Fitting a minibinder to a putative cytochrome c'

A helical surface that mixes methionine, leucine and alanine with acids and amides poses a chemical problem: a binder must cover the greasy parts while leaving partners for the polar groups it takes out of water. Our example is a putative cytochrome c' from Alphaproteobacteria, faced by an 85-residue minibinder. All structures and outcomes here are computed rather than measured, so the effects on binding are predictions, untested by experiment.

Target sequence: MRKLLITAVLAALPAAAIADEMAEKTVEARQGYYKLLGANMHILAGMAKGDIAYDGARAQTAADNLMTLTQYNLGHLYTPGTSSEDVKGSDALPKIWNDFAGVQEKGMAFVAAVEELNAMAGLDRASLGKAVQQVGGACKGCHDNYRAKD

Starting binder: DKLELLREYRDAFRRARDPRVKKRIAREGLKVGRELIRGLPPEKKEEFAKEYHKAYQRYKDKPFDRREAEKAAEAAFEIYLRVIE

The two are predicted to dock like this:
Amino acid sequence: MRKLLITAVLAALPAAAIADEMAEKTVEARQGYYKLLGANMHILAGMAKGDIAYDGARAQTAADNLMTLTQYNLGHLYTPGTSSEDVKGSDALPKIWNDFAGVQEKGMAFVAAVEELNAMAGLDRASLGKAVQQVGGACKGCHDNYRAKD
Amino acid sequence: DKLELLREYRDAFRRARDPRVKKRIAREGLKVGRELIRGLPPEKKEEFAKEYHKAYQRYKDKPFDRREAEKAAEAAFEIYLRVIE
Repeated sequence: MRKLLITAVLAALPAAAIADEMAEKTVEARQGYYKLLGANMHILAGMAKGDIAYDGARAQTAADNLMTLTQYNLGHLYTPGTSSEDVKGSDALPKIWNDFAGVQEKGMAFVAAVEELNAMAGLDRASLGKAVQQVGGACKGCHDNYRAKD
Repeated sequence: DKLELLREYRDAFRRARDPRVKKRIAREGLKVGRELIRGLPPEKKEEFAKEYHKAYQRYKDKPFDRREAEKAAEAAFEIYLRVIE
């Protein structure tokens, strides 16, 4: 009994450690994706607020980068076992895995907002500002439903 | 001339059969439109923003429907051409 329990625990540790490392790396990859989004949003929001001087070409580049990021299959990084209950540091609520239709709806709203931003960002600061607000609303819509609160 | 290039992209978009090729043509062609519109007077930019927002309203509800996305891209080409001309 005691030897079987020790043997079973030792035999399971390498597999559990590998699974934990994969889950942590997956969460880190999601966080990296959101840092790329944030870097481009910082430029655009800064121009909209006046903290960064408006430059149509630079605004367009940041919007193009956001558009590129919407093409990445982010859903691939939401493997089971990577929720806030499974991995320290994960902000992804467990309900994501039980409400794919709701998550898809928020993702569609984000993509649509980024597509309008992509058309508007280089026109002038006012057009950029309206489009940034719409993207921010789409981000908040997803975060309020699917992101763990601090 | 970038205006003629934009027209060529619009025509190529219409001729393409493969959805992935159509998407690539739209991406590159609409980039030309965005470059051209930035050089126009404020009233033209305002006209573009209003017309594009109308098309966006239809598209935003179905952004992953391939046929709706293709209709939105064609509308965008026509808005660019109308405003720039």

Each candidate is built from, and compared with, the reference, meaning the best design so far. Replacements are always in the binder, whose second and third helices and the loop after them face the target.

Problem: Ile37 in helix 2 rests on target Leu123, and Tyr56 in helix 3 covers target Ala112, Ala113 and Glu116. What does Ile37Val/Tyr56Leu do?

Solution: The candidate is far inferior by the score, and the model cannot place it reliably. Both side chains shrink, which may leave gaps.

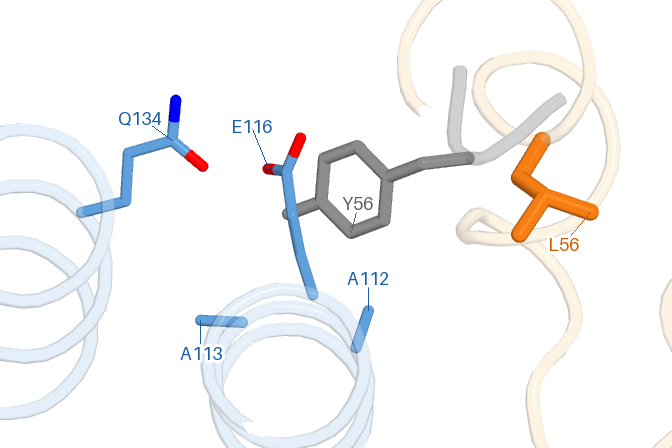
Tyr56Leu on the reference pose near target Ala112, Ala113 and Glu116, with the old side chain gray, the new one orange and target residues blue. Here and below, any dashes link polar atoms that lie close in one sampled model; a bond that most other predictions lack is treated as absent in the text.

Problem: Arg27 in helix 2 has no steady partner, while Tyr56 covers the target's alanine pair. How does Arg27Phe/Tyr56Arg fare?

Solution: The modelled interaction gets stronger, making this the reference. Phe27 lies against target Met67, Thr68 and Gln71. Arg56 hydrogen-bonds to the target's Ala112 backbone and forms a salt bridge with Glu115, which binder Tyr59 releases. Either the added packing or the charge pair could be responsible.

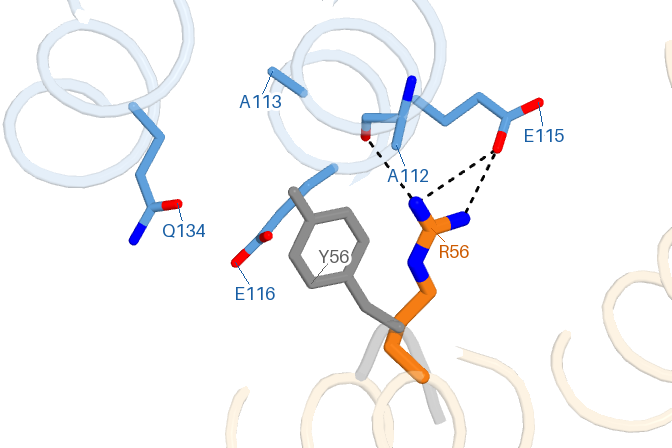
Tyr56Arg beside target Ala112, Glu115 and Glu116.

Problem: Along helix 2, Lys23 hydrogen-bonds to target Gln71, Phe27 covers the Met67 patch, Arg34 pairs with target Asp64, and Ile37 meets target Leu123. What follows from Lys23Gln/Phe27Leu/Arg34Gln/Ile37Tyr?

Solution: Binding is much less likely, by the model, and no dependable pose emerges. With so much of one helix altered, the cause cannot be singled out.

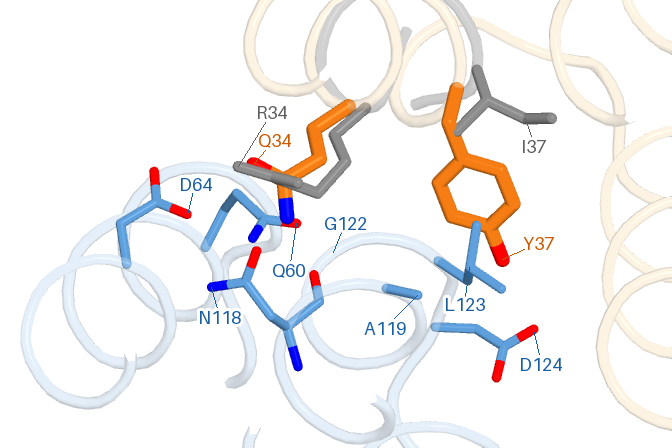
Arg34Gln/Ile37Tyr on the reference pose near target Asp64, Asn118 and Leu123.

Problem: Arg38 in helix 2 lies across target Gly56, Ala57 and Gly122. What happens with Arg38Ile?

Solution: The modelled interaction weakens. Ile38 keeps target Gly122 and touches Gln60, but leaves the other two. A short, branched side chain probably lacks the reach for this surface.

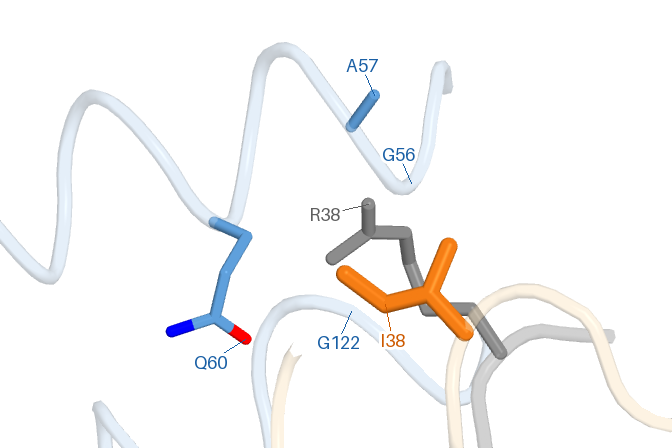
Arg38Ile among target Gly56, Ala57, Gln60 and Gly122.

Problem: Leu30 in helix 2 makes no lasting target contact. Does Leu30Gln matter?

Solution: It does, and the candidate is inferior by the score. Gln30 finds no partner either. Binder Arg56 gains packing on target Glu115 and binder His53 loses target Met120, but these shifts do not clearly explain the result.

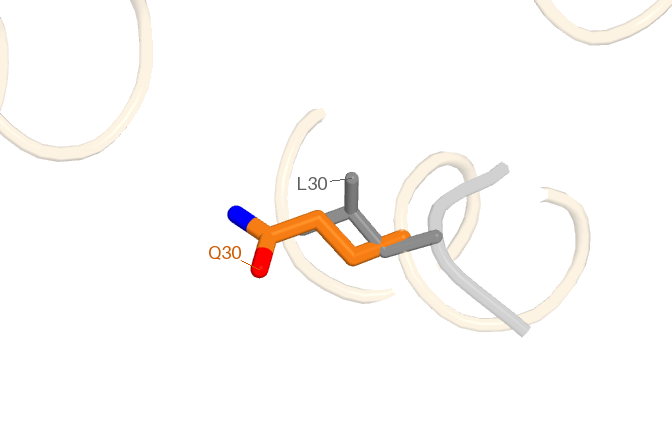
Leu30Gln, with no target residue near enough to draw.

Problem: Ala49 in helix 3 touches target Met120, Arg56 holds target Ala112 and Glu115, and the loop's Phe64 meets target Met108. Ala73 in helix 4 has no steady partner. What about Ala49Val/Arg56Tyr/Phe64Gly/Ala73Ile?

Solution: By the score this is far inferior, with no trustworthy placement. Glycine may loosen the loop, or the larger residues may crowd their neighbours.

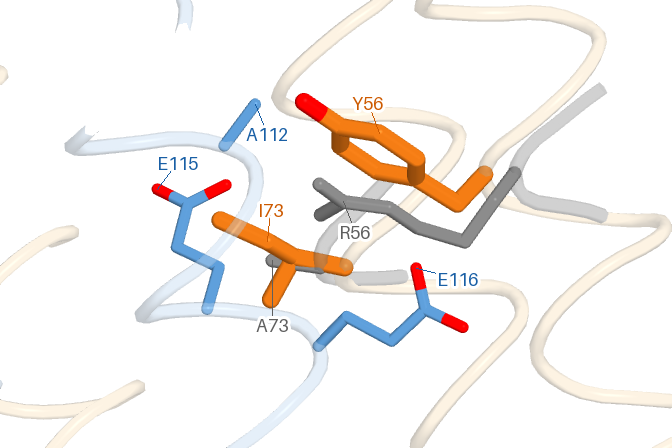
Arg56Tyr/Ala73Ile on the reference pose, with target Ala112, Glu115 and Glu116.

Problem: Phe48 in helix 3 sits on target Ala119, Met120 and Leu123, and Phe64 on target Met108. Where does Phe48Leu/Phe64Arg lead?

Solution: The modelled interaction becomes much weaker and the pose uncertain. Removing both rings from nonpolar partners plausibly costs packing.

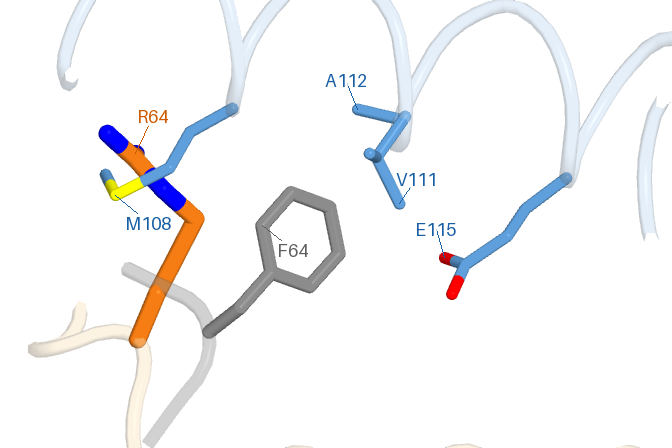
Phe64Arg on the reference pose near target Met108 and Val111.

Problem: Tyr52 in helix 3 spans target Glu116, Ala119 and Met120, while Phe64 meets target Met108. What is the effect of Tyr52Glu/Phe64Pro?

Solution: This candidate is far less likely to bind, by the model, which finds no convincing pose. Glu52 would put an acid near the target's glutamates, though proline may also distort the loop.

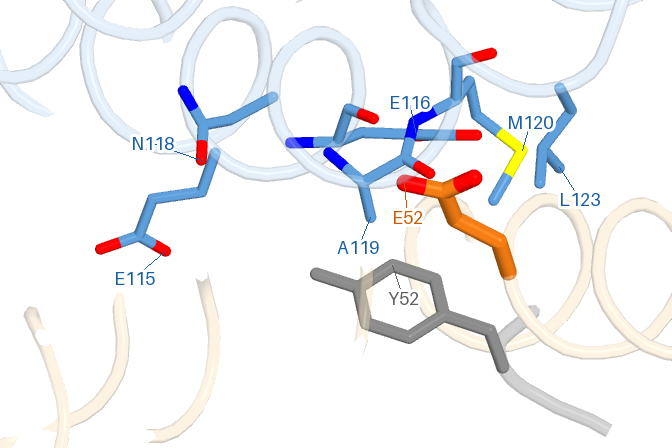
Tyr52Glu on the reference pose near target Glu115, Glu116 and Met120.

Problem: Arg34 and Arg56 form salt bridges with target Asp64 and Glu115, and Phe48 and Phe64 touch the target's methionines. How does Arg34Asn/Phe48Leu/Arg56Ile/Phe64Tyr compare?

Solution: It is greatly inferior by the score and cannot be positioned with confidence. The changes span the interface, so none can take the blame alone.

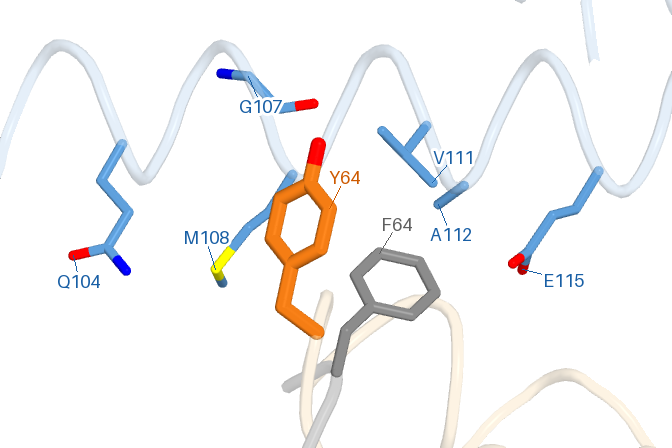
Phe64Tyr on the reference pose near target Gln104, Met108 and Val111.

Problem: Arg34 pairs with target Asp64, and Lys45 in helix 3 lies on target Leu123, hydrogen-bonding to its backbone. What comes of Arg34His/Lys45Phe?

Solution: Predicted binding gets far weaker, without a reliable pose. Phenylalanine cannot supply lysine's hydrogen bond, but His34 may contribute as well.

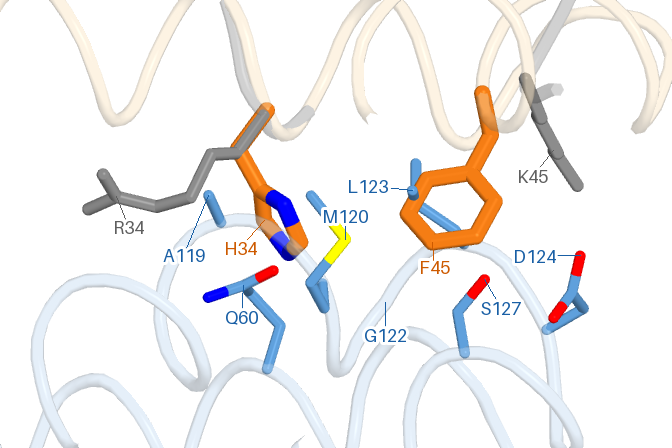
Arg34His/Lys45Phe on the reference pose near target Gln60, Gly122 and Leu123.

Problem: Besides its salt bridge to target Asp64, Arg34 leans on target Gln60 and Asn118. What does Arg34Asn do alone?

Solution: The candidate is more likely to bind, by the model, and becomes the reference. Asn34 gives up the salt bridge, keeps target Gln60, and hydrogen-bonds to both the backbone and side chain of target Asn118. A short, well-placed amide seems worth more here than a flexible charge pair.

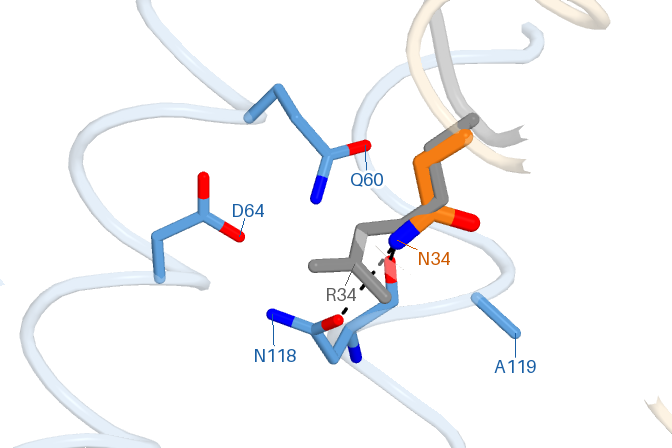
Arg34Asn beside target Gln60, Asp64 and Asn118.

Problem: Lys31 in helix 2 only grazes target Asp64. His53 in helix 3 hydrogen-bonds to target Glu116 and touches Met120. What does Lys31His/His53Tyr bring?

Solution: The modelled interaction is weaker. His31 gains a hydrogen bond to target Asp64, while Tyr53 touches target Met120 and Lys130 but leaves Glu116. Losing that bond to the acid may outweigh the gains.

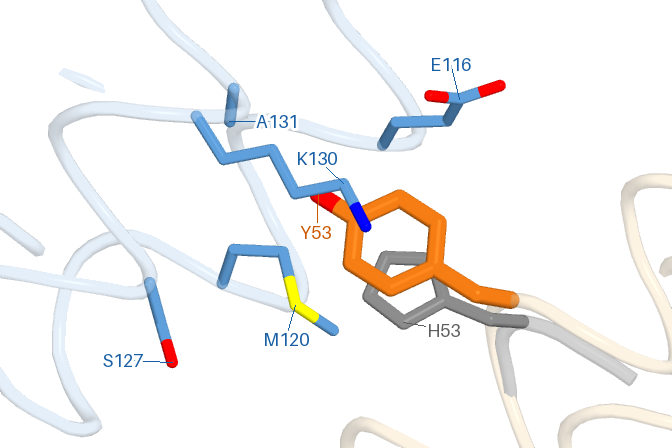
His53Tyr near target Glu116, Met120 and Lys130.

Problem: Leu30 and the loop's Pro63 lack steady partners, Arg56 holds target Ala112 and Glu115, and Phe64 touches target Glu105 and Met108. How does Leu30Gln/Arg56Tyr/Pro63Tyr/Phe64His fare?

Solution: It is superior by the score, and all these replacements enter the reference. Gln30 now hydrogen-bonds to the target's Glu115 backbone and rests on Asn118. Tyr56 covers target Ala112, Ala113 and Glu116 and hydrogen-bonds to Gln134. Tyr63 spreads over target Met108, Val111 and Ala112 and hydrogen-bonds to Glu115, while His64 keeps the old partners. Binder Ile37 and Arg38 lose some packing.

Tyr63 may take over the care of target Glu115 from Arg56, freeing position 56 for a ring, though the credit cannot be divided. Gln30, unfavorable alone earlier, appears to depend on its surroundings.

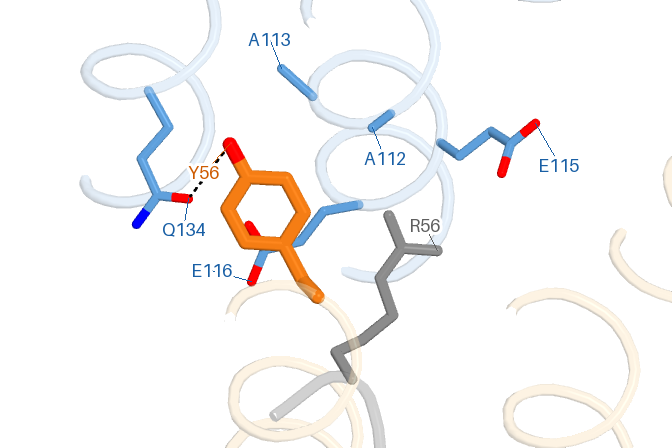
Arg56Tyr beside target Ala112, Ala113, Glu116 and Gln134.

Problem: Asn34 hydrogen-bonds to target Asn118, and Tyr56 covers the alanine pair and bonds to target Gln134. What happens with Asn34Ser/Tyr56Asn?

Solution: The model makes binding far less likely. Ser34 hardly reaches the target. Asn56 hydrogen-bonds to target Glu116 and the Ala112 backbone, but the ring's packing is gone, and binder Tyr63 loses its bond to target Glu115. The smaller side chains probably leave the interface underfilled.

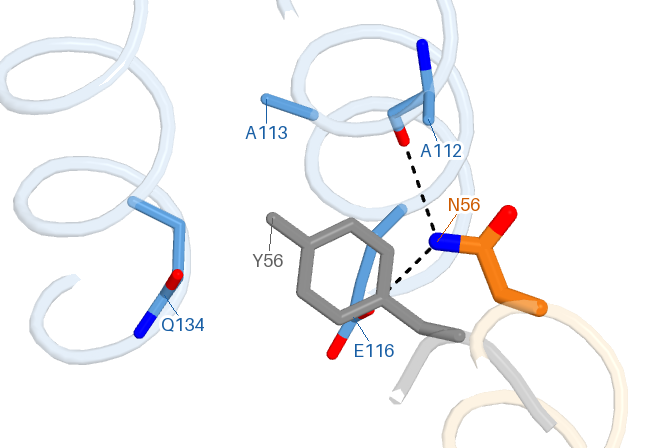
Tyr56Asn near target Ala112, Glu116 and Gln134.

Problem: Ala49 touches target Met120, and Tyr63 covers target Met108, Val111 and Ala112 while bonding to Glu115. What is the result of Ala49Val/Tyr63Ile?

Solution: The candidate is inferior by the score. Val49 still meets target Met120, and Ile63 keeps the nonpolar partners but loses target Glu115. The missing hydroxyl is a likely cause, although valine's bulk may count too.

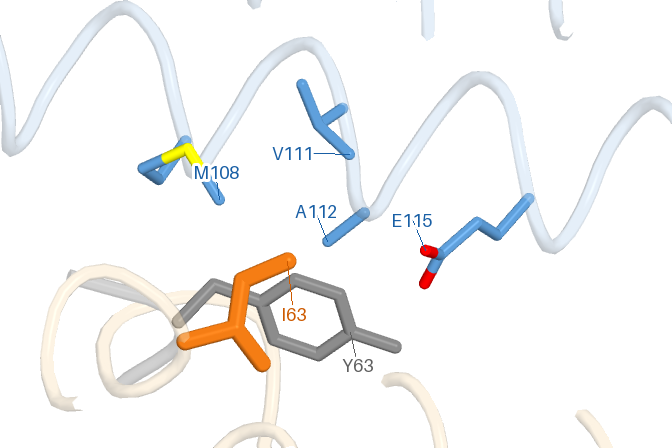
Tyr63Ile beside target Met108, Val111, Ala112 and Glu115.

Problem: Tyr63 touches both that nonpolar patch and target Glu115. What does Tyr63Lys do?

Solution: The modelled interaction gets weaker. Lys63 forms a salt bridge with target Glu115 but abandons the patch. Together with the isoleucine result, this suggests that the position needs both packing and a polar tip.

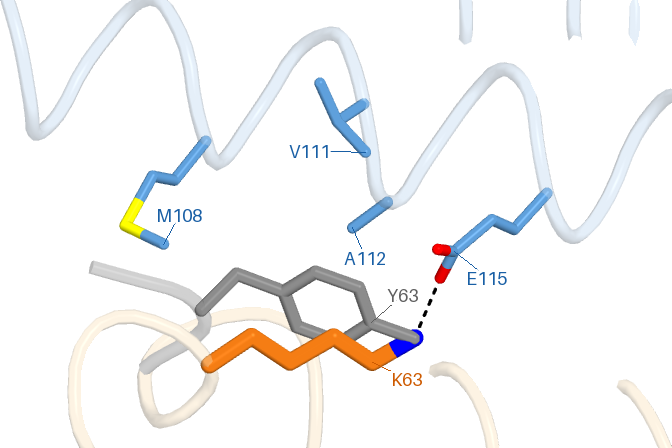
Tyr63Lys beside target Met108, Val111, Ala112 and Glu115.

The best design overall carries Arg27Phe/Leu30Gln/Arg34Asn/Pro63Tyr/Phe64His, with position 56 back at tyrosine. It is far superior to the start by the score, and its interface is modelled with confidence.

Final binder: DKLELLREYRDAFRRARDPRVKKRIAFEGQKVGNELIRGLPPEKKEEFAKEYHKAYQRYKDKYHDRREAEKAAEAAFEIYLRVIE

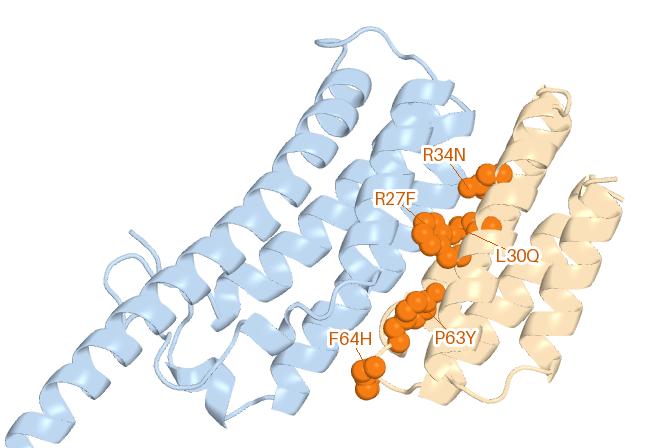
The final complex, with the target pale blue, the binder pale orange and side chains that differ from the start as orange spheres.

The predictions favor aromatic side chains over this target's nonpolar patches: binder Phe27 on target Met67, Phe48 and Tyr52 around target Ala119, Met120 and Leu123, and Tyr56 on target Ala112 and Ala113. Arginine also serves at 56 in an earlier reference. Binder Tyr63 both covers target Met108 and Val111 and bonds to Glu115, with binder His64 alongside.

For the polar groups, they favor well-placed hydrogen bonds: binder Asn34 to target Asn118, His53 to target Glu116, Arg38 to target Gln60 and, in the final setting, Gln30 to the target's Glu115 backbone. Single replacements support asparagine over arginine at 34, arginine over isoleucine at 38, and tyrosine over lysine at 63; the other preferences rest on combined changes. The predictions argue against shrinking the rings at 48, 52 and 56, bringing an acid near the target's glutamates, or trading broad packing for a lone salt bridge.